# Designing a minibinder against cyanobacterial CheW

The target is a CheW protein from Cyanophyceae, a member of a family of adaptors that couple sensory receptors to signalling kinases. The site combines strand residues with neighbouring loops, and offers hydrophobic side chains, exposed backbone groups and several charges.

Target sequence: MTSPKIPAKVPLFSSTNVQEKGSLEQFLRFYLVPDTTVILPLTQLTEVLSIPLGQIIPIPQMPSWIMGVYNWRGEILWMVDLGQLLGLTPWHQQSITSSFYRAIVLHSMSSEQAPTRVKGQVLGLVVSQVEDIEWCNPQEIQSPPASAITPCLAPFLRGYWLKPGGKMMVTLDGEAIMAALPKP

Starting binder, a helical minibinder of 94 residues: MEKLKELLKQLEEGKISQKELLKAAKELQPETMEEAKSMTAADMVELIWIIPDMMRIANEKLGPDSEEVKAIWNAAKNYIKAWSEAQAIKKALQ

A model of the two together, with the target as the first chain:
């Protein structure tokens, strides 16, 4: 039986489409249950995926936040329940009626050249909802107050951004998230 | 596990033809349920790092939609499923 590739139909973006406006950079804004709005720089992201339920292959005896593996464009992609990793609501405990996972593909910035071959340095982050693009001055991102840091969040937290007239948003350390993957 | 490591070595060294790779990939699975039962979580992690290397190399040479890449992906699924079944049997026998 041959399974044709049926890519998820979501708007694609890539680093070549990332724009800057003076000191402002583009970030993707997304949501984690409960009440947690996250931003990540578009330069660290490859695309947004809609993955049909059942296409992530679970692996027993992995950390609970490892959902499994997925075949992404002929490459194996580790799939992470980001909410669970951060000590928030695990994806399967949310009242989600969608027939798809929403995931964000994170990549490493470690290539010496344009990344043409980046070994094992892509990661799928399953989230509750993908929202919109934010224009953020990275210098406005503040260190979190010590009282806001939980043990689960601490290794992955880069900072907070309070959008003028808006709400508090969290940003994360993508390299720390990648480093947390199980290793041989 | 040793057959898997040997296949990866042959692929890295360019010592395996496209036809041979496809045949070998379609035959990848634990040889027995006893082999699957003896695997640890650490063994499974090592396997999951070996198979992505094979898949990446095949993808670079043959493309993401090639039968070879699909067969390697199916092999990954077969190992995971066999190990999952072995773990479920072990738990049922406690």

The structures and binding effects described here come from computation, so they are plausible estimates and not measurements.

The binder faces the target mainly with helices 4 and 5. Helix 4 runs from the target's C-terminal loop, around Pro182, past Trp78 and Ile76 to the turn at Arg73 and Gly74. Helix 5 lies along the target loop from Ile57 to Gln61. Each trial makes a mutation in the parent sequence, meaning the best design so far, and is compared with it.

Trial 1. In the presence of Pro64→Glu, predicted binding appears unaffected. Binder position 64 lies in the loop between helices 4 and 5, where proline rests against the target's Arg73. Glutamate might be expected to pair with that positive charge, but in the model it simply lies against the arginine, with no salt bridge. The parent sequence keeps Pro64.

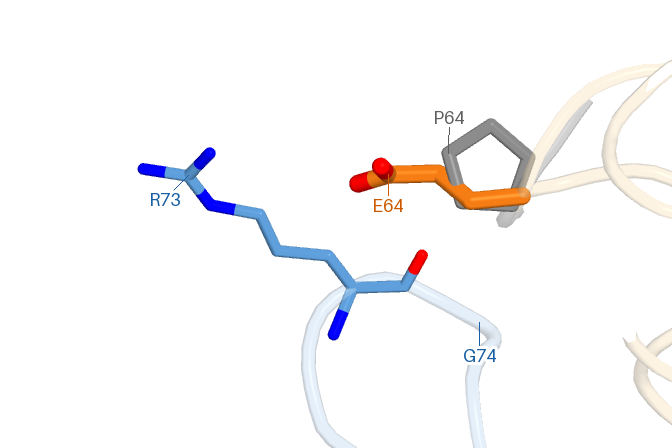
Pro64→Glu beside target Arg73 and Gly74, with the old side chain in gray, the new one in orange and target residues in blue. Each close-up shows one of several predicted models, with close polar atoms joined by dashes; the discussion ignores those that don't recur across predictions.

Trial 2. When it comes to Arg56→Gln, in helix 4, modelled binding stays where it was. Arginine leans on the target's Lys119, and glutamine does the same. The contact apparently needs no charge, and removing a positive group next to a lysine brings no evident benefit. Arg56 stays.

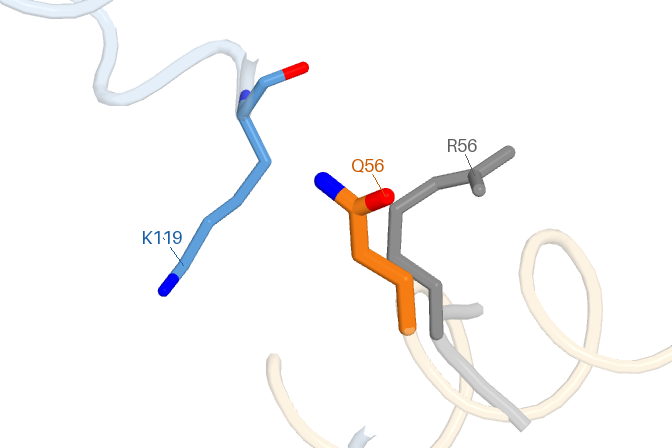
Arg56→Gln next to target Lys119.

Trial 3. The Ile51→Val variant is predicted to be a worse binder than the parent sequence. Isoleucine at this helix 4 position only grazes the target's Ile76, whereas valine, although smaller, settles against it. Meanwhile, the binder's Trp49 loses its contact with target Lys183. The shorter side chain may shift how the helix sits, but the contacts do not clearly explain the decline. Ile51 is retained.

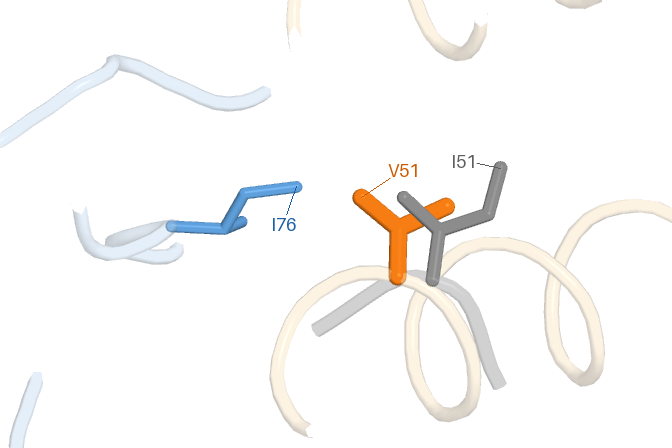
Ile51→Val near target Ile76.

Trial 4. Predicted affinity after Asn59→Ile stands far below that of the parent sequence. Asparagine, near the end of helix 4, rests on the target's Gly74 and hydrogen bonds to the backbone of Arg73 and Gly74. The isoleucine variant has no reliably modelled binding position. Isoleucine's side chain cannot form hydrogen bonds, and its branched shape may fit poorly against the turn, either of which could account for the loss. Asn59 stays.

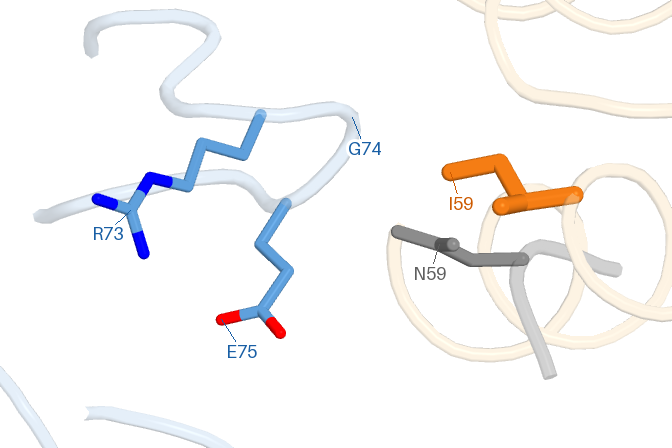
Asn59→Ile by target Arg73, Gly74 and Glu75.

Trial 5. With Ala76→Val in the binder's helix 5, predicted binding appears enhanced. Alanine hardly reaches the target's Ile76, which happens to share its number, while valine packs against it. The added methyl groups probably fill a small gap between hydrophobic surfaces. Val76 becomes part of the parent sequence.

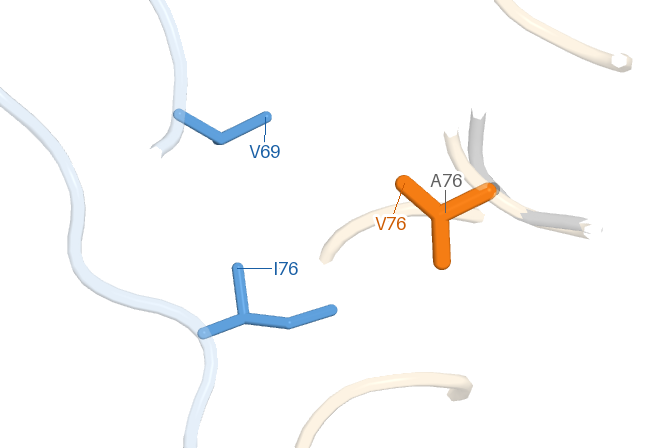
Binder Ala76→Val with target Val69 and Ile76.

Trial 6. When Pro64→Glu is tried again, now alongside Val76, computed binding holds steady. As before, both proline and glutamate lie against the target's Arg73, and no salt bridge forms. The same result in both backgrounds suggests that this loop position is tolerant, and that placing opposite charges near each other does not guarantee a gain. Pro64 remains.

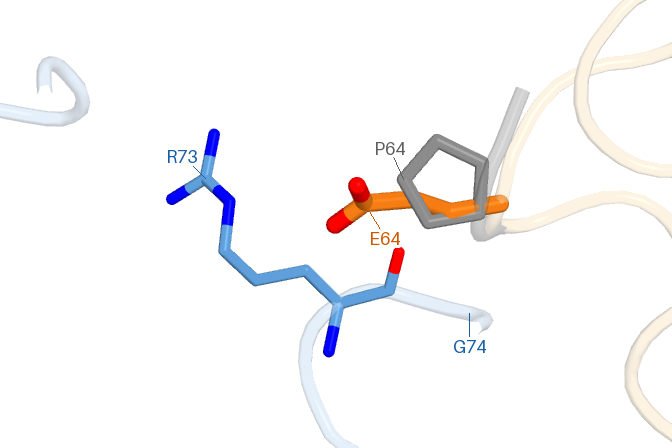
Pro64→Glu in the Val76 background, beside target Arg73 and Gly74.

Trial 7. The Glu12→Asp variant is predicted to be about as good a binder as the parent sequence. Position 12 is in helix 1, and neither residue makes a lasting contact with the target. The mutation shortens the side chain and keeps its charge, so the interface presumably feels little difference. Glu12 is kept.

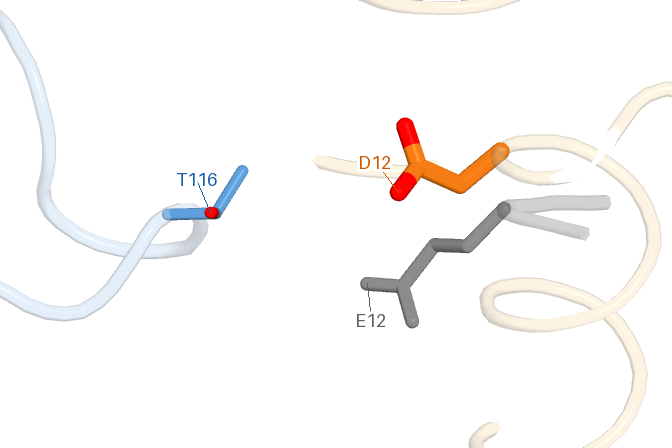
Glu12→Asp, shown with target Thr116.

Trial 8. Modelled affinity after Val45→Ala stands below that of the parent sequence. Valine, in helix 4, nestles among the target's Met62, Pro182, Lys183 and Pro184. Alanine only brushes Met62 and no longer reaches the C-terminal loop. Methionine, proline and the hydrocarbon stem of lysine all offer nonpolar surface, and a lone methyl group seems too small to cover it. Val45 stays.

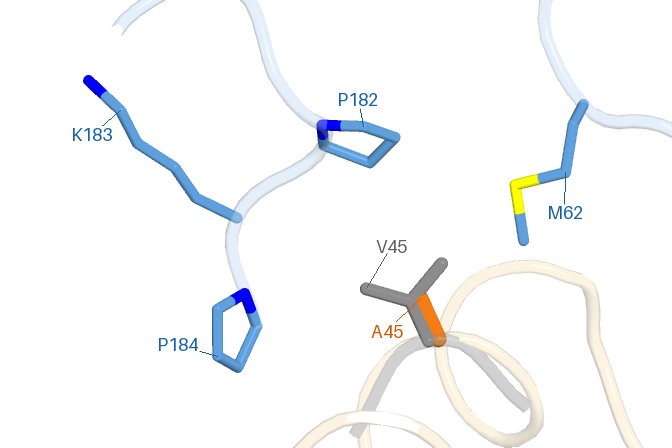
Val45→Ala among target Met62, Pro182, Lys183 and Pro184.

Trial 9. In the presence of Ile48→Gln, predicted binding appears greatly diminished. Isoleucine projects from helix 4 onto the target's Ile59 and Trp78, and with glutamine the binder can no longer be placed on the target with confidence. The likely reason is that an amide on this hydrophobic patch would give up its hydrogen bonds to water with little to replace them, while also fitting the surface less well. Ile48 is retained.

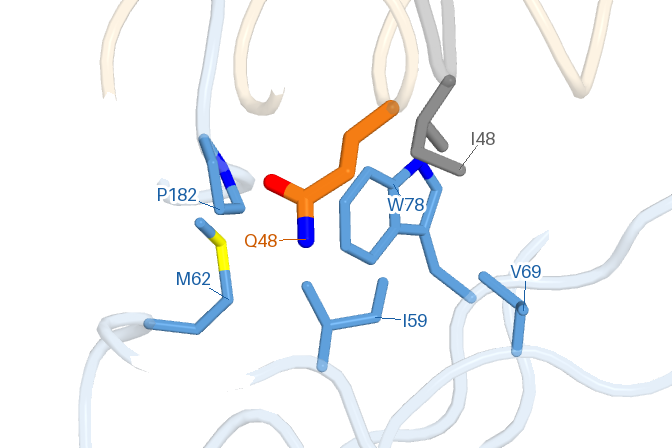
Ile48→Gln, with the variant laid onto the earlier design's pose, near target Ile59, Met62, Val69, Trp78 and Pro182.

Trial 10. When it comes to Asp53→Arg, computed binding gets better. Aspartate at this helix 4 position just skims the target's Thr116, and arginine has no persistent target contact at all. The new interactions come from the binder's Arg56, a helical turn away, which now forms a salt bridge with target Glu75 and a hydrogen bond to the backbone of target Lys119. One plausible reading is that Asp53 had held Arg56 back through charge attraction, and that replacing it frees Arg56 to engage the target. Arg53 joins Val76 in the parent sequence.

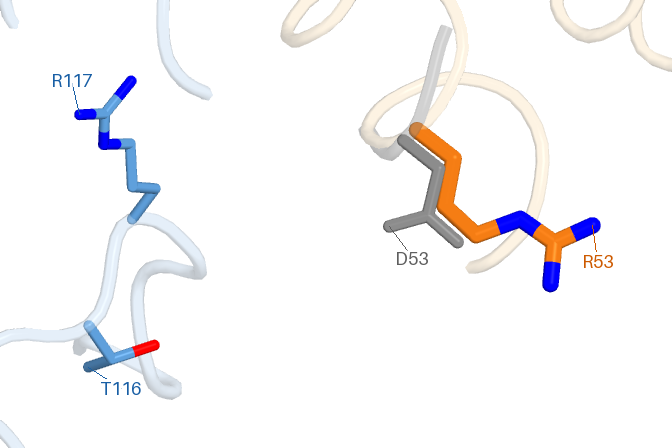
Asp53→Arg near target Thr116 and Arg117.

Trial 11. The Pro52→Lys variant is predicted to be a far better binder than the parent sequence. Proline sits within helix 4, against the target's Ile76. Lysine keeps that contact and adds a hydrogen bond to the backbone of Ile76, while the binder's Trp49 gains a contact with target Trp78. Proline lacks the backbone NH that a regular helix needs, so the gain could come from relieving a distortion, from the new hydrogen bond, or from both. Lys52 is carried forward.

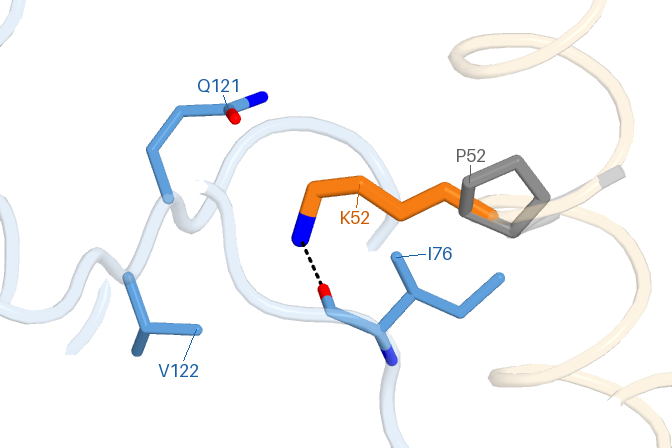
Pro52→Lys with target Ile76, Gln121 and Val122.

Trial 12. Predicted affinity after Lys52→Ala stands about level with that of the parent sequence. Alanine still touches the target's Ile76 but gives up the hydrogen bond to its backbone. Since neither that bond nor lysine's length and charge seem necessary, the previous gain probably came mostly from removing proline. Lysine and alanine both sit comfortably in helices, which fits this reading. The parent sequence keeps Lys52.

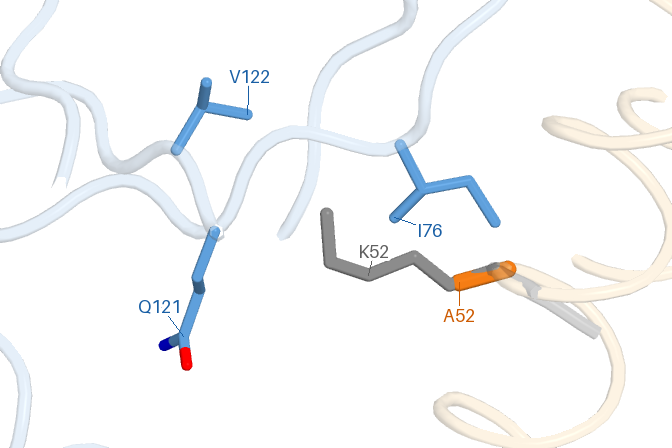
Lys52→Ala with target Ile76, Gln121 and Val122.

Trial 13. With Val45→Ile, modelled binding appears unaffected. Isoleucine meets the same target residues as valine: Met62, Pro182, Lys183 and Pro184. There seems to be room for the extra carbon, but it reaches no new partner. Val45 remains.

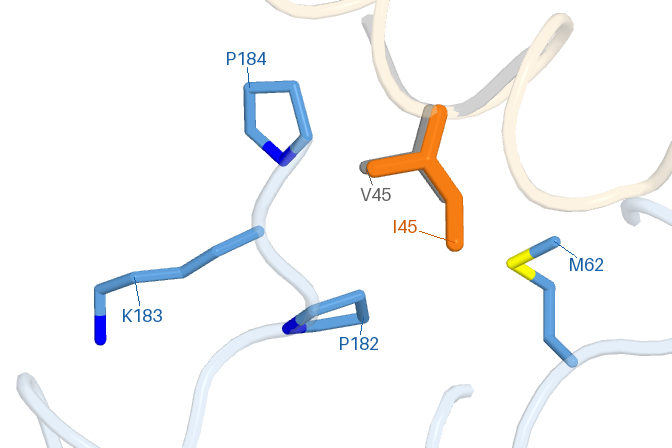
Val45→Ile among target Met62, Pro182, Lys183 and Pro184.

Trial 14. As for Val45→Leu, predicted binding stays much where it was. Leucine keeps valine's contacts and also reaches the target's Trp78, and the binder's Trp49 picks up a contact with target Lys183. These additions bring no clear benefit. Taken with alanine and isoleucine, the result suggests that position 45 needs a minimum of hydrophobic bulk, which valine already supplies. Val45 is again kept.

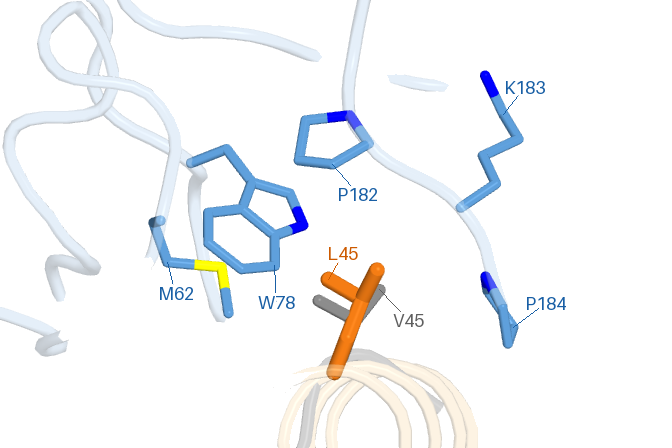
Val45→Leu among target Met62, Trp78, Pro182, Lys183 and Pro184.

Trial 15. The Met55→Tyr variant is expected to bind about as well as the parent sequence. Methionine, in helix 4, lies across the target's Gly74, Glu75 and Ile76. Tyrosine covers the same residues and also contacts and hydrogen bonds to target Asn71. However, the binder's Asn59 loses its hydrogen bonds to the backbone of Arg73 and Gly74, and the binder's Val69 no longer touches Gly74. The bulky ring seems to trade one set of interactions for another. This also suggests that the large drop with Ile59 involved more than missing hydrogen bonds. Met55 stays.

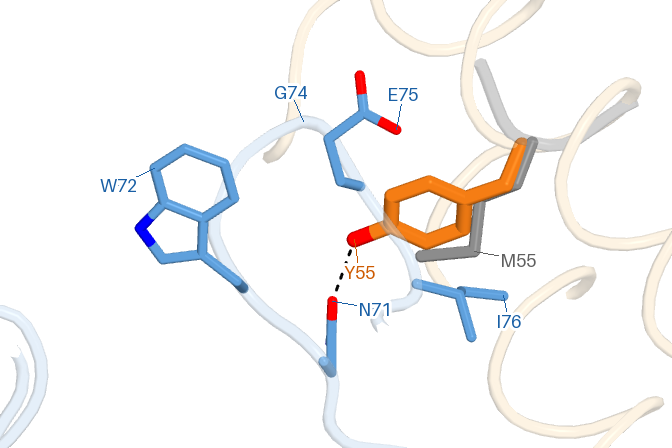
Met55→Tyr near target Asn71, Trp72, Gly74, Glu75 and Ile76.

The best design overall carries Pro52→Lys, Asp53→Arg and Ala76→Val. It is predicted to bind far better than the starting binder, and its interface is modelled with confidence.

Final sequence: MEKLKELLKQLEEGKISQKELLKAAKELQPETMEEAKSMTAADMVELIWIIKRMMRIANEKLGPDSEEVKAIWNAVKNYIKAWSEAQAIKKALQ

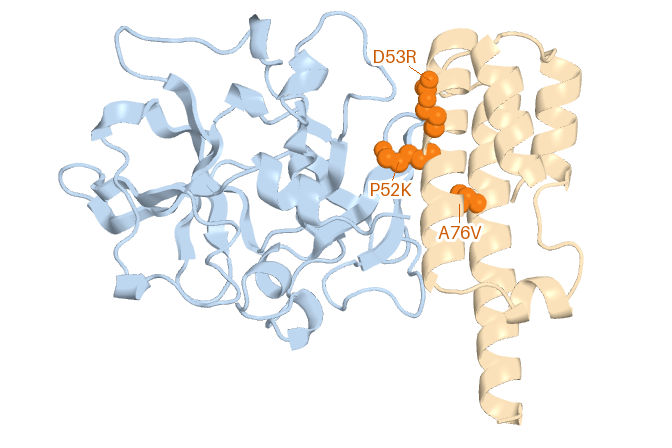
The whole final complex, with the target in pale blue, the binder in pale orange and the side chains that differ from the start as orange spheres.

For this target, the predictions favor a well-filled hydrophobic centre. Binder Ile48 covers target Ile59 and Trp78, binder Val76 serves better than alanine against target Ile76, and position 45 accepts valine, isoleucine or leucine beside target Met62 and Pro182 to Pro184. Isoleucine is preferred to valine at position 51. The binder's Trp49, Trp73, Ile80 and Trp83 add broad nonpolar contact in the model, although no trial tests them.

At the polar edge, the predictions favor Asn59 against the backbone of target Arg73 and Gly74, and arginine over aspartate at position 53, where the change accompanies Arg56 pairing with target Glu75. Position 52 does well with a helix-friendly residue such as lysine or alanine, while positions 55 and 64 tolerate the alternatives tried. The choices they point away from are proline at 52, glutamine in the hydrophobic patch at 48, isoleucine at 59, and a side chain as small as alanine at 45.